The target is very short patch repair endonuclease.

Target sequence: MTDKVTKDERSRMMAAVRGKDTKPEKLVRSGLFADGFRFRLHAKELPGKPDIVLPRYGTAMFVNGCFWHGHDCPRGRRPASNTEFWNRKLDRNFERDQEKTRALENDGWFVEIVWECRLADDLKRVLRRLRSKRTRLRKAESS

Starting binder: MPLFAGVTDPARRAAYEQAYRRLRELADRGLADDRDALRRFLEGDNDYQREFVSDFAPRNFDRLSPAEWAVLIGLLEYLDE

Backbone model:
């Protein structure tokens, strides 16, 4: 018996992984790897310590949980109790996120944000953008 | 209604239930301000325990008791240091 897996079996395996509350970062890394992109994890030397960096494409990525990063979506809604604590903590996190993005952009990085609540759609958009960059780089290398 | 009804992975669910029992123990003992108790809670280095404190419990904050809120806030502030 070979280790080969049919497309239908692979789809069922991915559905089972999603049903196990898999971390968003792991899904994003798997998508990048499957599409042939090389990346670095947790680049501490860069402003904001992005979760994933693709140096060939000048791209830094954050994979954000909606609650802690204050996303305007149902998963990012703040608790109704202890609002002063939550507003202070989450507003500060939002401010830090803006500072991280600007610092990276000032250093010439393109910043991608992948939100947990729309992870599949955001990952598709990011992959589309990276494929386009790869095509442009391949054309430039041919000139 | 069970707090963990939406947690489908058995290992994650068991770890969350254990983390919640430990949180409740601190709450029952009034230890929300006890930095050594908070540190010992966090030293149980299990990925699911950290996930419980940093993600699951905050998302379900309004379902906790006031004493449990105090412990969770204490844990979150400890992690920010």
């Amino acid at each position: 018996m070979t280790d080969k897996v049919t497309k239908d079996e692979r789809s069922r395996m991915m559905a089972a992984v999603r049903g196990k509350d898999t971390k968003p970062e792991k899904l994003v890394r798997s998508g990048l790897f499957a599409d042939g992109f090389r990346f670095r994890l947790h680049a501490k030397e860069l402003p904001g310590k992005p979760d994933i960096v693709l140096p060939r494409y000048g791209t830094a990525m954050f994979v954000n949980g909606c609650f802690w990063h204050g996303h305007d979506c149902p998963r990012g809604r703040r608790p109704a109790s202890n609002t002063e604590f939550w507003n202070r903590k989450l507003d500060r996190n939002f401010e830090r996120d803006q500072e991280k993005t600007r610092a990276l952009e000032n250093d010439g990085w393109f910043v991608e944000i992948v939100w947990e609540c729309r992870l599949a759609d955001d990952l598709k958009r990011v992959l589309r953008r990276l494929r386009s960059k790869r095509t442009r780089l391949r054309k430039a290398e041919s000139s | 209604m069970p707090l963990f009804a939406g947690v489908t992975d058995p290992a994650r669910r068991a770890a969350y239930e254990q983390a919640y029992r430990r949180l409740r123990e601190l709450a029952d003992r009034g230890l929300a301000d006890d930095r050594d108790a908070l540190r010992r809670f966090l030293e149980g280095d299990n990925d699911y325990q950290r996930e419980f404190v940093s993600d699951f419990a905050p998302r379900n904050f309004d379902r906790l008791s006031p004493a449990e809120w105090a412990v969770l806030i204490g844990l979150l502030e400890y992690l920010d240091e």

Every structure and outcome here comes from a model's prediction of the complex, and none has been measured in an experiment.

## Trial 1: T8S

T8S is predicted to be harmful, so the starting design remains the incumbent, the best so far. T8 lies in a binder loop and only grazes the target's G19 and D21. Serine keeps the hydroxyl and drops a methyl group, yet the model can no longer place the binder reliably. Such faint contacts do not explain the loss.

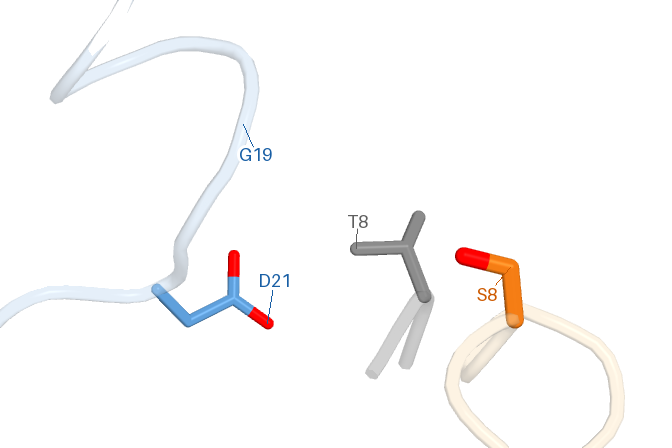
T8S near target G19 and D21, with the old side chain gray, the new one orange and the target's residues blue. Each close-up shows one of several predicted models, with close polar atoms joined by dashes; the text goes by what most predictions agree on, which may be fewer bonds.

## Trial 2: D47V

D47V makes the design more likely to bind, by the model, and is carried forward. Neither aspartate nor valine at this helix 3 position keeps a consistent contact with the target. The benefit may be indirect, perhaps through the removal of a negative charge.

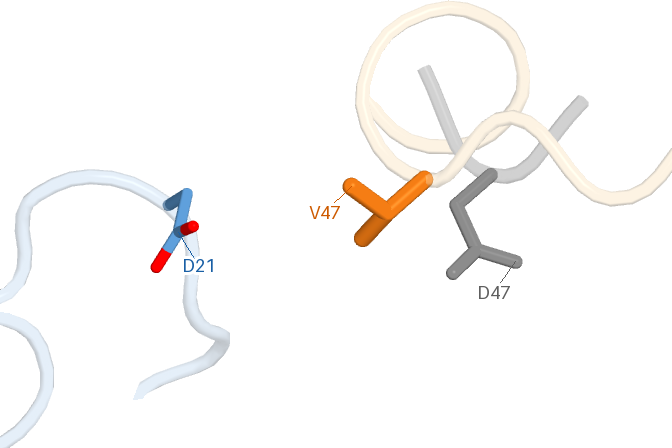
D47V, shown with target D21.

## Trial 3: D62E

The model finds D62E very harmful, and the incumbent stands. In helix 3, D62 rests against target P79 and A80 and hydrogen bonds to the backbone of A80 and S81, as well as to the S81 side chain. The glutamate variant has no dependable pose. Since the charge is unchanged, the extra methylene probably carries the carboxylate past its partners on this loop.

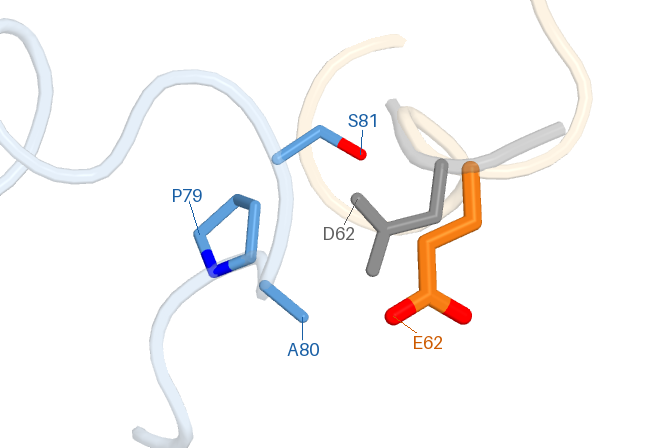
D62E laid onto the earlier design's pose, with target P79, A80 and S81.

## Trial 4: L76K

With L76K, the design is far less likely to bind, by the model, and leucine stays. L76 in helix 4 lies against target W68, whereas the lysine variant cannot be docked with confidence. A charged amine is likely a poor substitute for a hydrophobic side chain covering this aromatic surface.

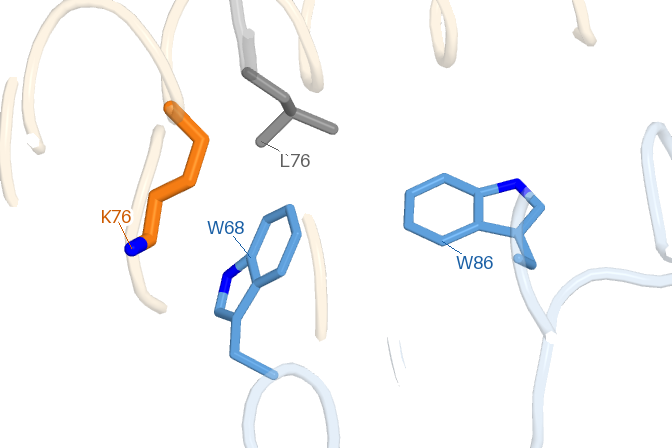
L76K beside target W68 and W86.

## Trial 5: F61R

F61R is predicted to do great harm and is dropped. The binder's F61, in helix 3, fits against target P79, S81 and W86. With arginine, no reliable complex emerges. The proline and tryptophan rings offer a largely nonpolar surface, which presumably suits a phenyl ring better than a long, charged side chain.

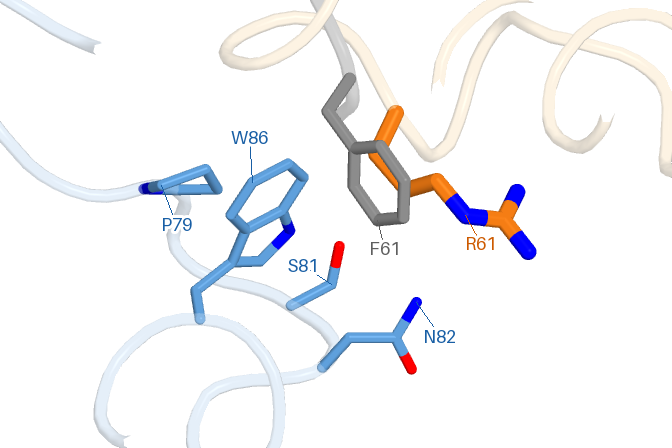
F61R among target P79, S81, N82 and W86.

## Trial 6: P58M

By the model, P58M lowers the likelihood of binding, so the incumbent keeps its proline. This helix 3 residue meets the target's F67 and W68, and the methionine variant's placement is uncertain. Methionine is also nonpolar, which suggests that proline's compact shape or its effect on the backbone matters here.

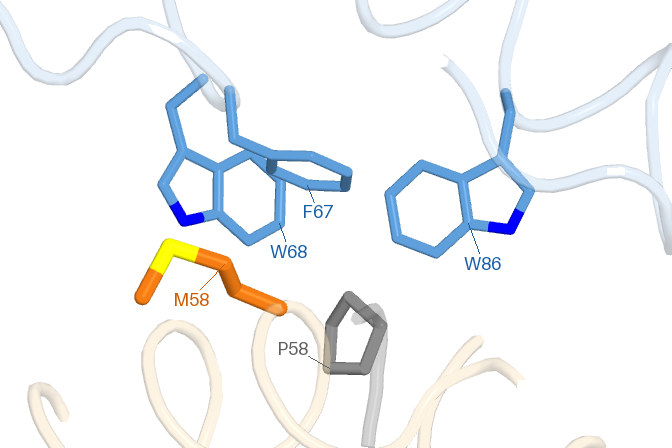
P58M with target F67, W68 and W86.

## Trial 7: F61W

F61W leaves the design much less likely to bind, by the model, and is not kept. Phenylalanine's contacts with target P79, S81 and W86 give way to a complex the model cannot settle. Aromatic character alone is evidently not enough, and the larger indole may not fit the space.

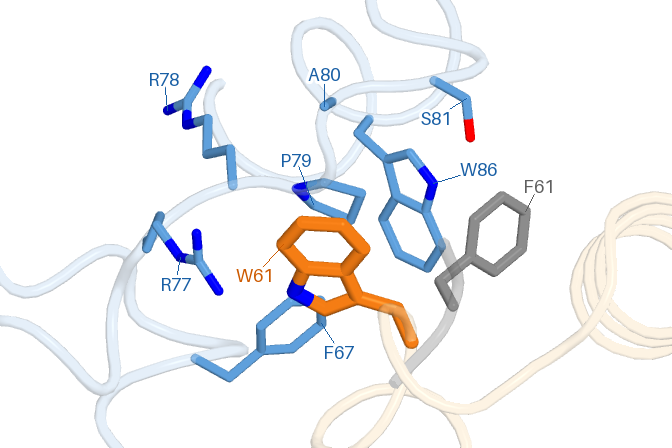
F61W with target F67, W86 and the stretch from R77 to S81.

## Trial 8: W69Q

W69Q is predicted to be very helpful, and this variant becomes the incumbent. Tryptophan at this helix 4 position leans on target S81 and N82, while glutamine hydrogen bonds to both. An amide seems a better partner for these small polar side chains than a bulky ring. New packing also appears elsewhere: binder R50 with target V17, binder I73 with target N82, and binder L76 with target W86.

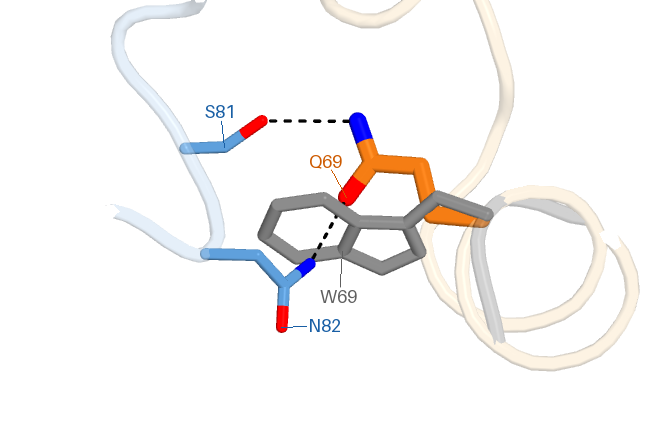
W69Q with target S81 and N82, the old binder laid onto the new pose.

## Trial 9: F61A and L79W

Together, F61A and L79W are predicted to be harmless but bring no gain, so the incumbent stays. A61 retains target P79 and gives up S81, N82 and W86. In helix 4, L79 touches target M13, M14 and V17, while W79 keeps only M14. Binder R50 also loses target A16, and binder S54 loses target V17.

The thinner contacts do not explain the even result, and the two mutations may offset each other. Position 61 may tolerate shrinking better than added bulk or charge, although arginine and tryptophan were tested without W69Q.

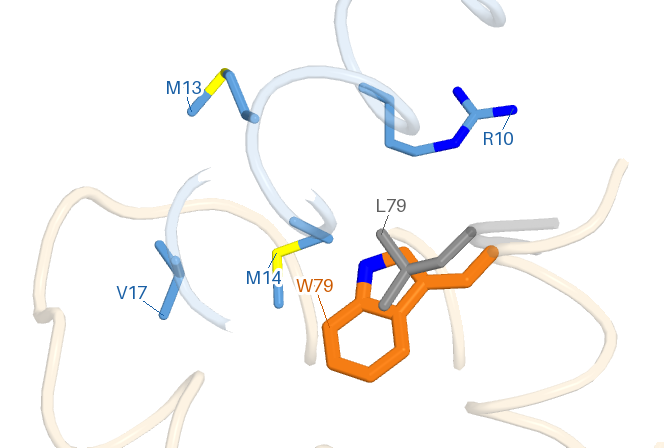
L79W with target R10, M13, M14 and V17.

## Trial 10: R50L

The R50L variant is about as likely to bind as the incumbent, by the model, and is set aside. R50 in helix 3 lies along target A16 and V17, while leucine reaches just V17. Arginine probably contributes through its hydrocarbon stem here, a role leucine can largely fill.

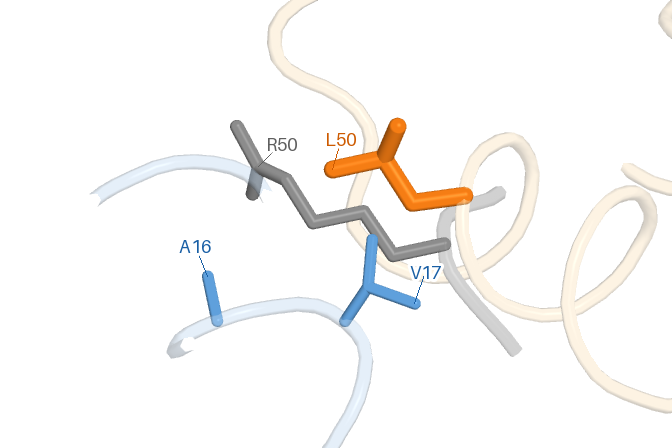
R50L next to target A16 and V17.

## Trial 11: D62N

D62N is harmful in the prediction, and aspartate is retained. Asparagine keeps the hydrogen bond to the backbone of target A80 but loses the bonds to S81 and the packing against P79 and A80. The binder shifts, with its R39 leaving target V5 and its R50 leaving target A16. Because asparagine is nearly the same size, the target loop appears to prefer a carboxylate, which accepts hydrogen bonds at both oxygens.

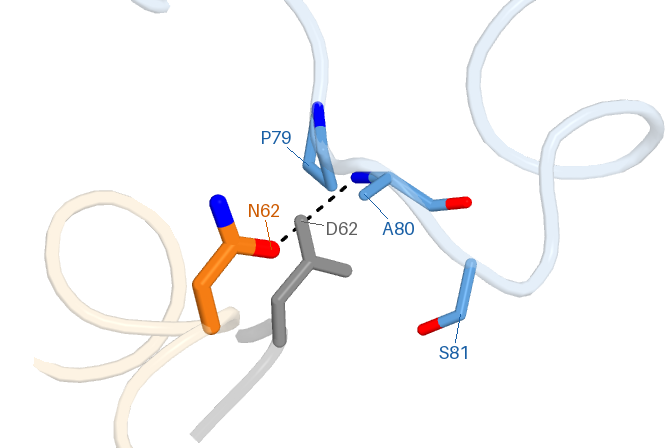
D62N against target P79, A80 and S81.

## Trial 12: R50K

R50K is predicted to be neutral, leaving the incumbent in place. Lysine contacts target A16 and V17 just as arginine does. Taken with R50L, this suggests that a stretch of hydrocarbon is sufficient and the group at its tip matters little.

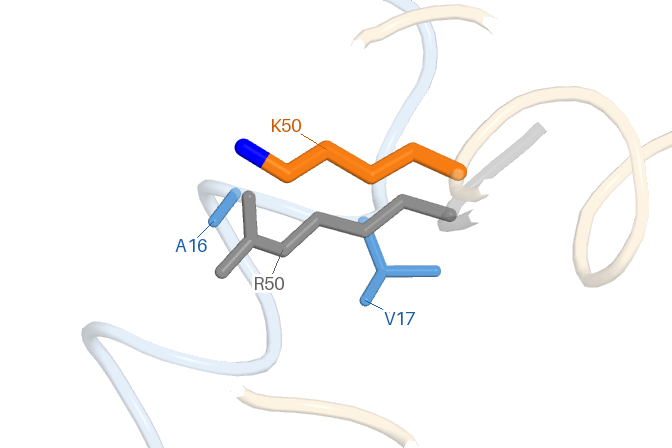
R50K alongside target A16 and V17.

## Trial 13: D62E and Y78L

Pairing D62E with Y78L makes binding less likely, by the model, and neither is kept. E62 still meets target P79 and A80 and bonds to the A80 backbone, but its bonds to S81 are absent. In helix 4, Y78 brushes target V5, R10 and M13, while L78 has no lasting contact. Binder R39 loses target V5, and binder S54 loses its hydrogen bond to the target's V17 backbone.

Trial 3 makes glutamate the likelier culprit. The milder loss here cannot be credited to Y78L, since the incumbent now also carries W69Q.

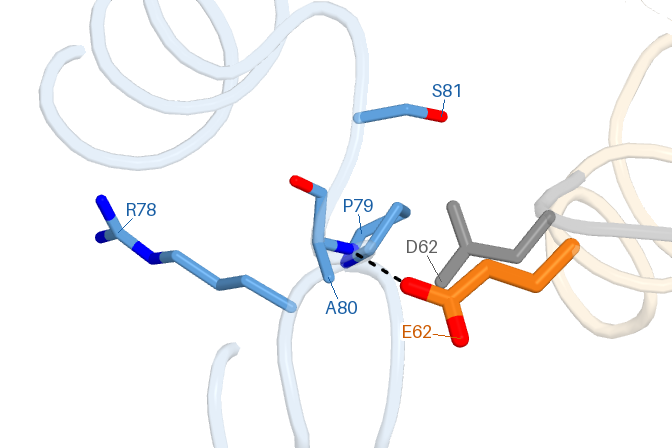
D62E with target R78, P79, A80 and S81.

## Trial 14: D62N and D80Y

The combination of D62N and D80Y is predicted to be very harmful and is rejected. N62 hardly reaches target P79 and A80, and the hydrogen bonds to that loop vanish. In helix 4, binder D80 forms a salt bridge with target K89, which tyrosine only skims. Contacts with target V5 and V17 are lost too. The harm exceeds that of D62N alone on the same incumbent, so D80Y seems to add a cost, plausibly by breaking the charge pair.

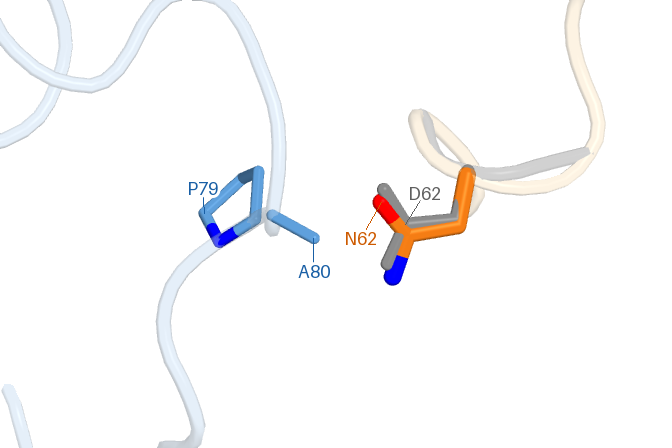
D62N with target P79 and A80, the old binder laid onto the new pose.

## Trial 15: R40V and L72F

R40V with L72F is predicted to be helpful, and both pass into the incumbent. Position 40, in helix 2, has no stable target contact before or after. L72, in helix 4, has none either, but F72 reaches target W86.

The pose shifts as well. Binder R39 moves from target V5 to T6, binder L42 meets target R10, and the backbone of binder G44 hydrogen bonds to target E9. Binder R35 is no longer near the like charge of target R10, while binder R50 loses target V17. The new aromatic contact is a plausible source of the gain, but neither mutation is tested alone.

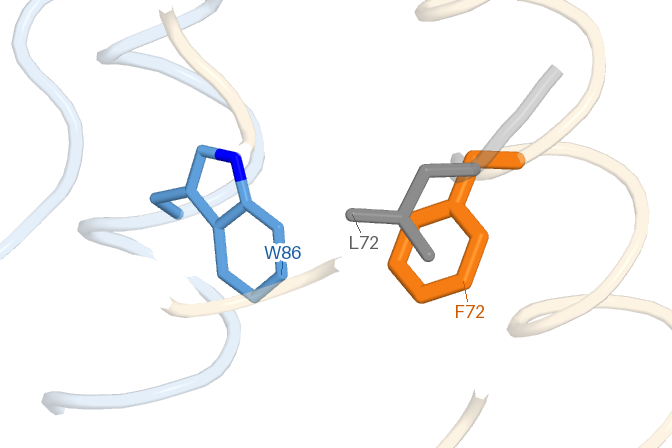
L72F beside target W86.

## Trial 16: P58V and D80V

With P58V and D80V, the design is less likely to bind, by the model, and the incumbent holds. V58 touches target F67 and W68 as proline does. V80 trades the salt bridge to target K89 for contact with target M14. The lost charge pair is a reasonable explanation, but P58M is also predicted to be harmful, so replacing proline may contribute.

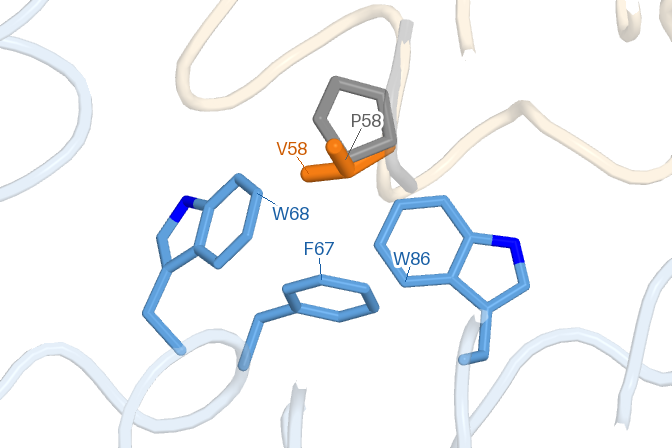
P58V with target F67, W68 and W86.

## The resulting design

The best design overall is that of trial 15, carrying R40V, D47V, W69Q and L72F. By the model, it is far more likely to bind than the start, and its interface is predicted with confidence.

Final binder: MPLFAGVTDPARRAAYEQAYRRLRELADRGLADDRDALRVFLEGDNVYQREFVSDFAPRNFDRLSPAEQAVFIGLLEYLDE

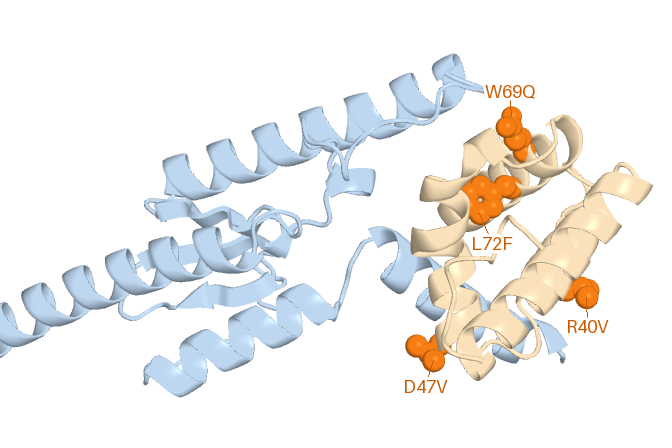
The whole final complex, with the target pale blue, the binder pale orange and the side chains that differ from the start as orange spheres.

## What this target wants

The predictions favor precise polar partners for the target's loop from P79 to N82. Binder position 62 does best with aspartate, and both lengthening and neutralizing it are disfavored. At position 69, a hydrogen-bonding glutamine is strongly preferred to tryptophan.

Against the target's aromatic F67, W68, F85 and W86, the model favors nonpolar side chains of suitable size: binder P58, F61 and L76, probably helped by F72. Avoid lysine at 76, arginine or tryptophan at 61, and methionine at 58. Alanine at 61 is tolerated, at least alongside L79W.

An acidic residue at binder position 80, facing target K89, also appears worth keeping, though the evidence comes from paired mutations. Binder R59 makes a modelled salt bridge with target E116 but is untested. Position 50 is permissive, accepting arginine, lysine or leucine. Away from the main contacts, the predictions prefer valine to aspartate at 47 and threonine to serine at 8, for reasons the interface does not reveal.